The target is a DUF2188 domain-containing protein from Burkholderiaceae: MTTIYFVKTGAHYLCPGEDGDVGITPSIEEAGHFLSYEEAERAAREHADPGYQIITTILEQGPLGKA

The starting binder is an antibody Fv: VH: QVQLVQSGAEVKKPGSSVKVSCKASGGSLSNSAISWVRQAPGQGLEWMGWIIPNNGKTNYAQKFQGRVIITADESSNTAYMELNSLKSEDTAVYYCAKGPSINFGGRPYYYLRVLDIWGQGTMVTVSS VL: DIVLTQTPLSLPVSLGDQASISCRSSQSLVNSFGRTNLHWYLQKPGQSPKLLIYKVSRRASGVPDRFSGSGSGTDFTLKISRVEAEDLGVYFCSQVGKGGLHTFGAGTKLELK

The predicted pose of the binder on its target:
Amino acid sequence: MTTIYFVKTGAHYLCPGEDGDVGITPSIEEAGHFLSYEEAERAAREHADPGYQIITTILEQGPLGKA
Amino acid sequence: QVQLVQSGAEVKKPGSSVKVSCKASGGSLSNSAISWVRQAPGQGLEWMGWIIPNNGKTNYAQKFQGRVIITADESSNTAYMELNSLKSEDTAVYYCAKGPSINFGGRPYYYLRVLDIWGQGTMVTVSS
Amino acid sequence: DIVLTQTPLSLPVSLGDQASISCRSSQSLVNSFGRTNLHWYLQKPGQSPKLLIYKVSRRASGVPDRFSGSGSGTDFTLKISRVEAEDLGVYFCSQVGKGGLHTFGAGTKLELK
Repeated sequence: MTTIYFVKTGAHYLCPGEDGDVGITPSIEEAGHFLSYEEAERAAREHADPGYQIITTILEQGPLGKA
Repeated sequence: QVQLVQSGAEVKKPGSSVKVSCKASGGSLSNSAISWVRQAPGQGLEWMGWIIPNNGKTNYAQKFQGRVIITADESSNTAYMELNSLKSEDTAVYYCAKGPSINFGGRPYYYLRVLDIWGQGTMVTVSS
Repeated sequence: DIVLTQTPLSLPVSLGDQASISCRSSQSLVNSFGRTNLHWYLQKPGQSPKLLIYKVSRRASGVPDRFSGSGSGTDFTLKISRVEAEDLGVYFCSQVGKGGLHTFGAGTKLELK
């Protein structure tokens, strides 16, 4: 199980964009995830609207991974 | 965090070339895209091109296509800009600047949309 | 070919004044996500440019809240609510298009009367 983070901005999530940009998507399945809270928070400060949320979830893809 | 330190001022004759260096400290260039921007005396900013040091990929402004060569050496943590066939109108301060990177799923994503850290600038004077 | 036109080119002020700088784009800067990548840099006398505002209205780290950016589409404004001596210098707007290509406005010099 791996803890991952998403940045929610309004009804959207931060995702990889085009041409070196950071995009947004309404679909959490298409959202970019972060492996640490610190990385998600930094991305949110730089790319999300004020009032963003950091969504914490667990990936259930198998045995506990290494660090 | 990351600092960019550029090579010293240069005086060049028309028709020659110049190569300006940009060394990073406090972080690896391989985590960043590096742009070169110039400013003629009393003038505005003019973007020249970028490099992604990790893979050597470049993109140049059309005005400089064929005259500019941007390279990077990861082992020395240094980027370079070479400008050929110099003219007096190439007299300017040349800056290197970097954009941040962002990690999606642990993989670096080079954010090319902003230049958040700038070198101190290198004056290049072209005169006969 | 995107052209950014800044007005005014020179803006004389007294300390404590409000200041307003315009940047107009020859084309809409709204991307396919409905967002706009228009940035502002400040170059103080004898210094390198520094990022001030990004994505129209977002202050870079350490930038005081007396700086605000606004606008949409082709028309953008940087405002300083109360000018301080450390705010003097040249303000550049910029946009970044396809391929990571940067374009800068010609700059607006904020200077004392």

The site includes the target's strand-and-loop stretch from L14 to I24, with the acidic E18, D19 and D21, along with a patch around H33 and F34 and a helix carrying E46 and H47. The antibody meets it with heavy-chain CDR-H3 and the light-chain loops. Numbering is sequential along each chain. All structures and binding effects here are model predictions, not laboratory measurements.

What does light-chain R35I do in CDR-L1?

Result: The swap is computed to be unfavorable. Arginine hydrogen-bonds to the backbone of target H47, which an isoleucine side chain cannot do. The candidate has no reliably modelled arrangement, so that explanation is tentative.

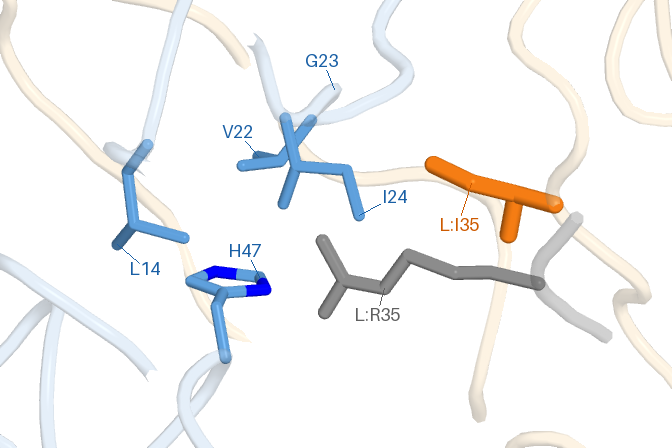
Light-chain R35I near target V22 and H47, with the old side chain gray, the new one orange and target residues blue. Throughout, dashed lines are the polar contacts of just the one model drawn; the description keeps to bonds found in a majority of the models.

How does light-chain N37H fare in the same loop?

Result: The modelled interface improves, and the swap is kept. Histidine preserves asparagine's hydrogen bond to target D21 and also rests against that residue. Light-chain R35 gains a salt bridge to D21 and a bond to the target's V22 backbone, while light-chain K55 loses its bond to target H47. Fuller enclosure of the aspartate may explain the gain.

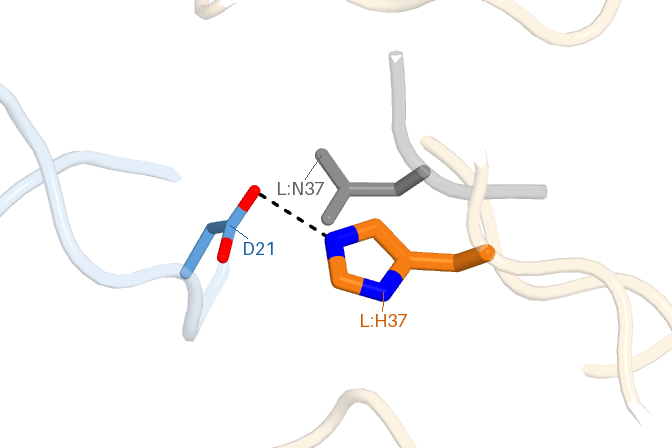
Light-chain N37H beside target D21.

What happens when light-chain F33Y adds a hydroxyl to CDR-L1?

Result: This is predicted to strengthen binding and is carried forward. The ring still lies against target G17, D21 and G23, and tyrosine adds a hydrogen bond to the E18 backbone. The benefit probably comes from gaining a polar contact without sacrificing the ring's fit.

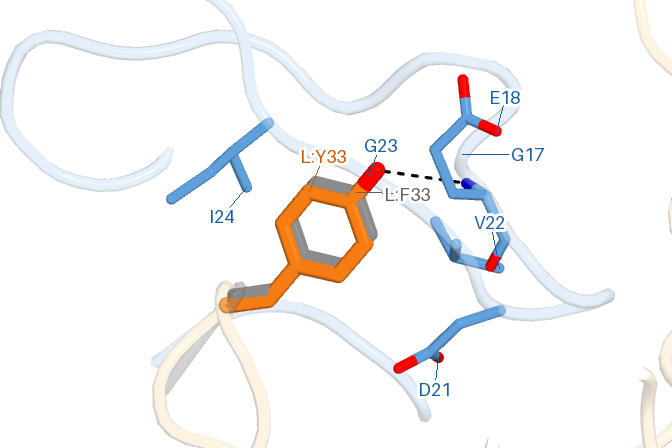
Light-chain F33Y among target G17, E18, D21 and G23.

And when heavy-chain Y111F removes a hydroxyl from CDR-H3?

Result: The calculation disfavors it. Phenylalanine retains tyrosine's contacts with target V22 and H47 but no longer reaches D21. A polar tip seems better suited to that charged neighbor.

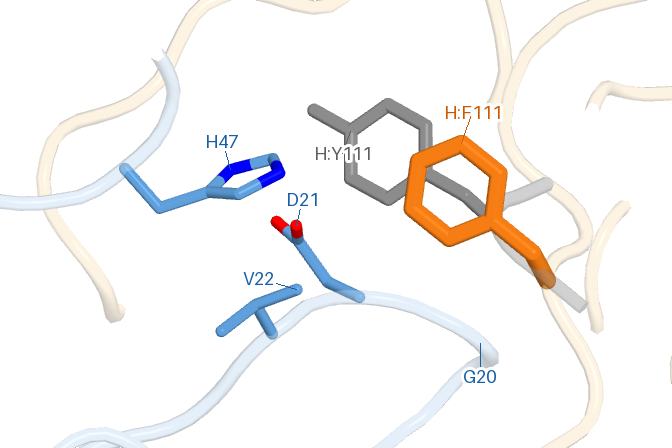
Heavy-chain Y111F with target D21, V22 and H47.

Does heavy-chain S101D, in CDR-H3, make a difference?

Result: It is computed to be favorable and joins the best design so far. Neither serine nor aspartate touches the target consistently, so direct contacts offer no explanation. The loop may settle differently: heavy-chain R107 now meets target P16 and the E30 backbone, and heavy-chain G105 adds a bond to target H33, while heavy-chain I102 and Y109 give up some contacts.

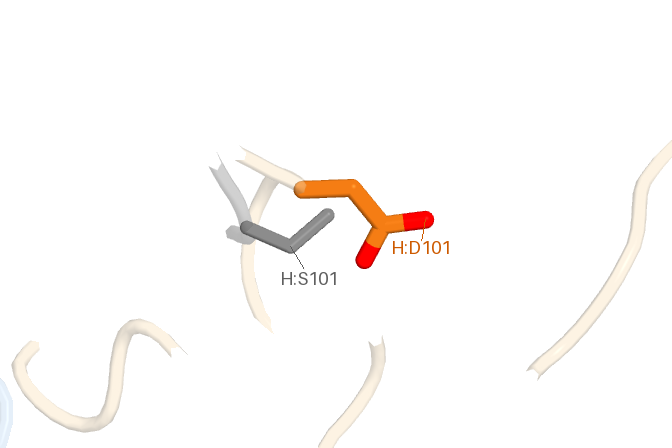
Heavy-chain S101D, with no target residue close enough to draw.

What about heavy-chain I102T next door?

Result: The modelled interface deteriorates sharply. Isoleucine leans on target H47, whereas the smaller, more polar threonine finds no lasting partner. The recently gained contacts of heavy-chain G105 and R107 also disappear, suggesting that this nonpolar side chain helps position the loop.

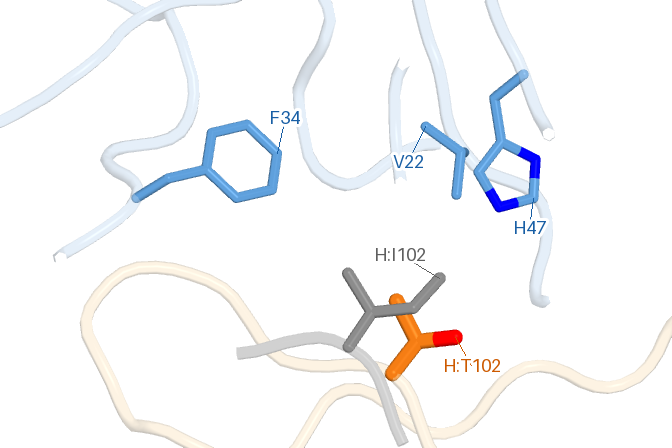
Heavy-chain I102T near target V22, F34 and H47.

How does a neutral amide compare with arginine in light-chain R35N?

Result: Predicted binding is about the same, so arginine stays. Asparagine replaces the salt bridge to target D21 with a hydrogen bond and still bonds to the V22 backbone, though it loses the H47 backbone. Hydrogen bonding may matter more here than charge.

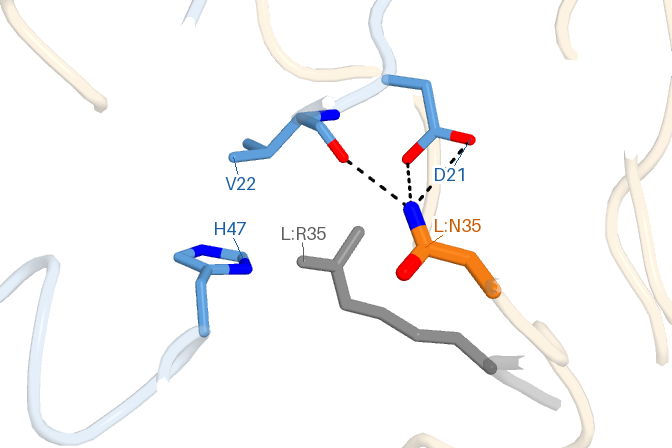
Light-chain R35N with target D21, V22 and H47.

What follows from the framework swap light-chain Y54F?

Result: The calculation shows no clear preference, and tyrosine remains. Either ring sits against target E46. Phenylalanine loses the hydrogen bond to that glutamate, and light-chain R58 loses its salt bridge to it, so these polar links appear to add little on balance.

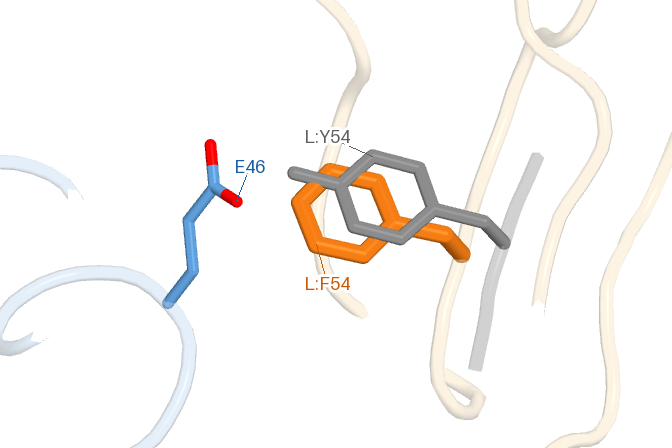
Light-chain Y54F beside target E46.

What does a positive charge do in CDR-H3, with heavy-chain L112K?

Result: It is predicted to weaken binding. Both residues touch target G20 and share a backbone-to-backbone hydrogen bond with it, so the contacts leave the decline unexplained. Despite the nearby target D19, lysine forms no salt bridge.

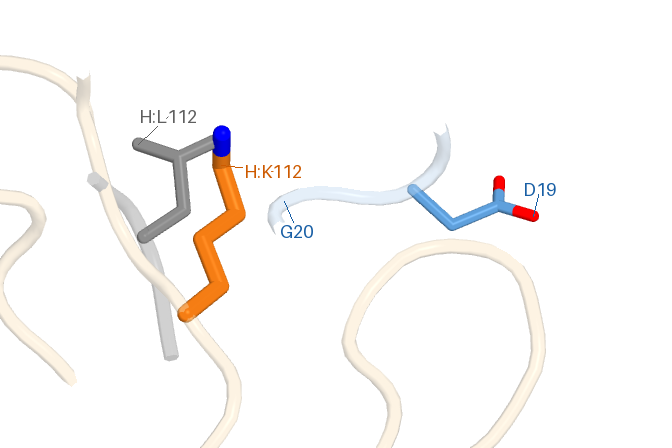
Heavy-chain L112K next to target D19 and G20.

How does the interface respond to heavy-chain F104S?

Result: This candidate is computed to be strongly unfavorable. The CDR-H3 phenylalanine covers target C15, P16, G32 and F34, while serine only grazes H33. Losing that broad nonpolar contact is the likely cost. Heavy-chain Y109 also gains contact with target V22 and F34 but loses its bonds to the G20 and D21 backbone.

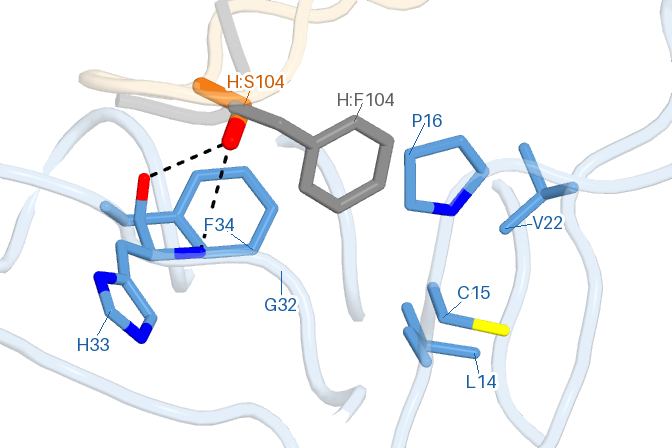
Heavy-chain F104S with target C15, P16, G32, H33 and F34.

What comes of giving the neighboring glycine a side chain, with heavy-chain G105Y?

Result: The calculation favors the swap, and it is kept. The backbone-to-backbone hydrogen bond with target H33 survives, and the new ring settles against H33 and L35. Covering this surface apparently outweighs losing another bond to H33 and one between heavy-chain R107 and the target's A31 backbone.

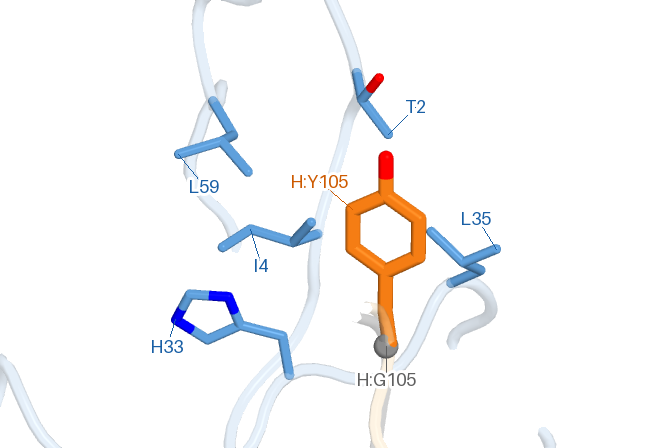
Heavy-chain G105Y near target H33 and L35.

How does a ring fare farther along the loop, with heavy-chain R107F?

Result: It is predicted to weaken binding greatly. Phenylalanine touches target P16 as arginine does, but cannot reproduce the hydrogen bond to the E30 backbone. Heavy-chain I102 also loses contact with target H47. Arginine probably suits this spot because its long stem offers packing while its tip donates hydrogen bonds.

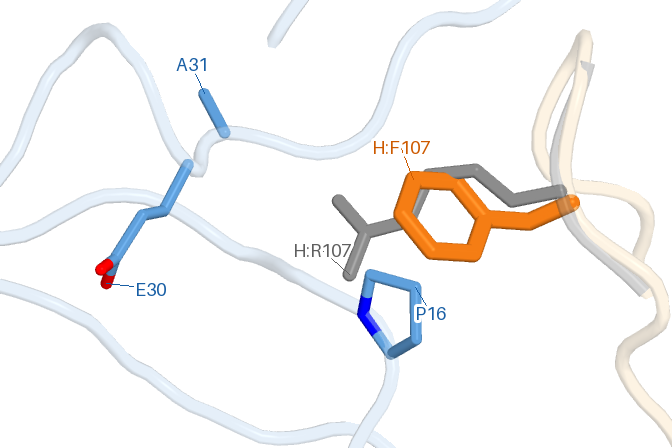
Heavy-chain R107F with target P16, E30 and A31.

What if a hydroxyl sits on a short side chain, as in heavy-chain Y111S?

Result: The modelled interface deteriorates severely. Tyrosine spans target D21, V22 and H47, whereas serine merely brushes G20. Alongside the milder decline with phenylalanine, this suggests that the ring bridges the target's strand and helix, and that the hydroxyl helps when held at the ring's far end.

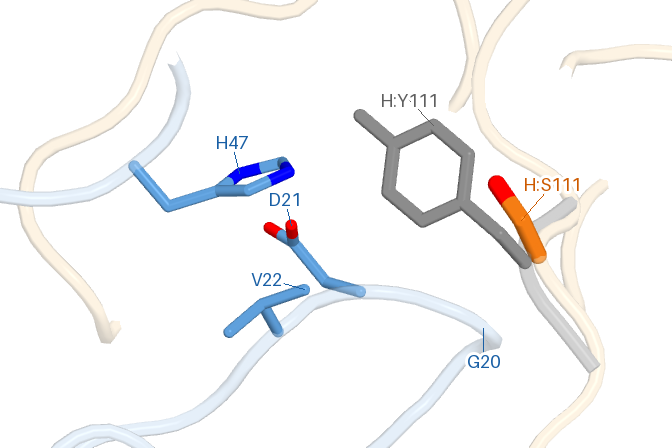
Heavy-chain Y111S among target G20, D21, V22 and H47.

What is the effect of extra bulk from heavy-chain L112F?

Result: The calculation strongly disfavors it. Phenylalanine keeps leucine's interactions with target G20 and adds contact with D19, but heavy-chain Y109 loses its bond to the G20 backbone. These changes hardly explain so large a decline. Since lysine also fares worse, leucine's compact, branched shape may be what fits.

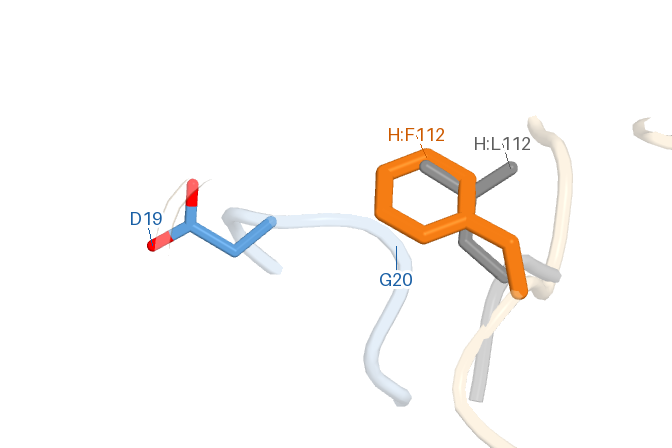
Heavy-chain L112F beside target D19 and G20.

What does light-chain G97W do in CDR-L3?

Result: The swap is computed to be roughly neutral, and glycine is retained. Both residues make only marginal contact with target D19. Even a large side chain seems to find little target surface from this position.

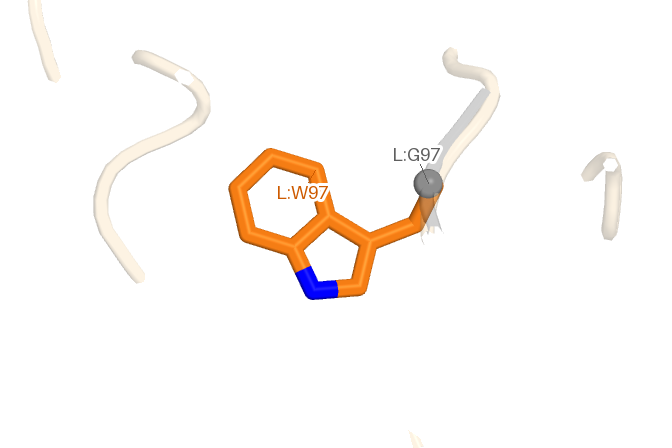
Light-chain G97W, with no target residue near enough to show.

How does valine compare with tyrosine in heavy-chain Y109V?

Result: It is computed to be unfavorable. This CDR-H3 position still touches target P16 and D21, but its hydrogen bonds to the G20, D21 and V22 backbone vanish. Valine has no polar group to replace the hydroxyl, and new nonpolar contacts from heavy-chain I102 and F104 apparently do not compensate.

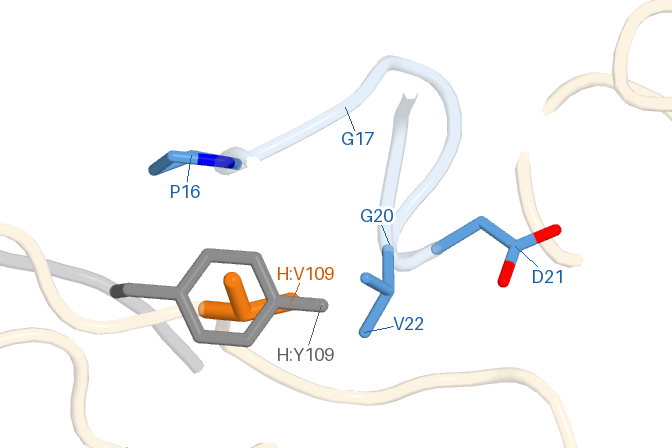
Heavy-chain Y109V with target P16, G20, D21 and V22.

How does light-chain R35I behave now that its neighbors have changed?

Result: It is again predicted to weaken binding. In the best design so far, arginine forms a salt bridge with target D21 and bonds to the backbone of V22 and H47. Isoleucine only skims D21 and V22. Given that asparagine is tolerated, the missing polar contacts are the likely cause.

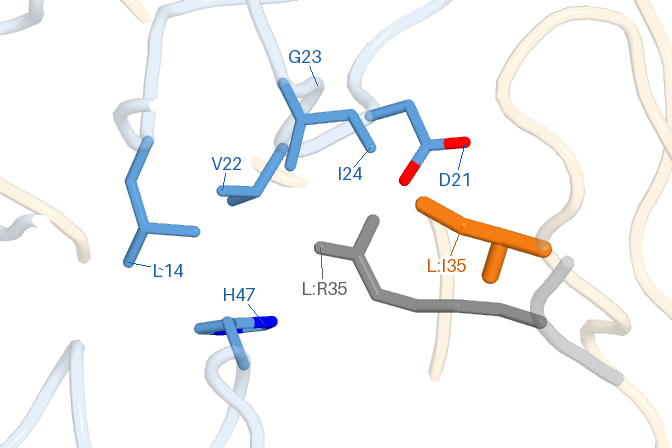
Light-chain R35I near target D21, V22 and H47.

The best design overall combines light-chain N37H and F33Y with heavy-chain S101D and G105Y, and is computed to be far more favorable than the start, with a confidently modelled interface.

Its sequence is: VH: QVQLVQSGAEVKKPGSSVKVSCKASGGSLSNSAISWVRQAPGQGLEWMGWIIPNNGKTNYAQKFQGRVIITADESSNTAYMELNSLKSEDTAVYYCAKGPDINFYGRPYYYLRVLDIWGQGTMVTVSS VL: DIVLTQTPLSLPVSLGDQASISCRSSQSLVNSYGRTHLHWYLQKPGQSPKLLIYKVSRRASGVPDRFSGSGSGTDFTLKISRVEAEDLGVYFCSQVGKGGLHTFGAGTKLELK

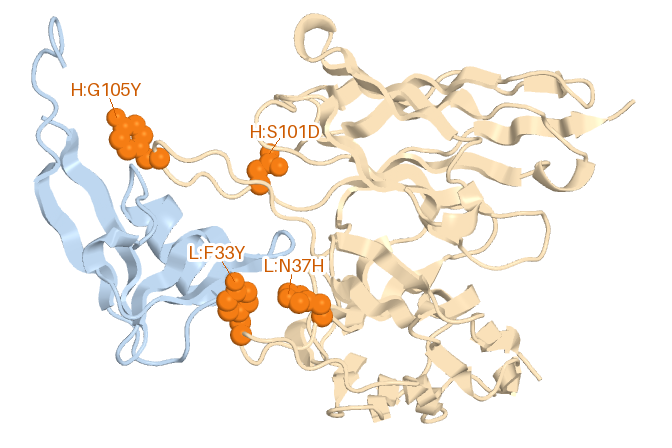
The final complex, with the target pale blue, the binder pale orange and side chains that differ from the start as orange spheres.

For this target, the predictions favor surrounding D21 and the nearby backbone with hydrogen-bonding partners. Light-chain N31, R35 and H37 engage the aspartate, with asparagine an acceptable alternative at 35. Light-chain Y33 and heavy-chain Y109 each pair ring contact with bonding to the target backbone.

The calculation also favors aromatic coverage from CDR-H3: heavy-chain F104 over target P16 and F34, heavy-chain Y105 against target H33 and L35, and heavy-chain Y111 across target D21, V22 and H47. Among the other heavy-chain positions, it prefers branched nonpolar residues at 102 and 112, a long hydrogen-bond donor at 107, and aspartate at 101, which probably acts indirectly.

The predictions argue against shrinking heavy-chain I102, F104, Y109 or Y111, removing the polar ends of light-chain R35 or heavy-chain R107 and Y111, and putting lysine or phenylalanine at heavy-chain 112. They are largely indifferent to the hydroxyl of light-chain Y54 and to added bulk at light-chain 97.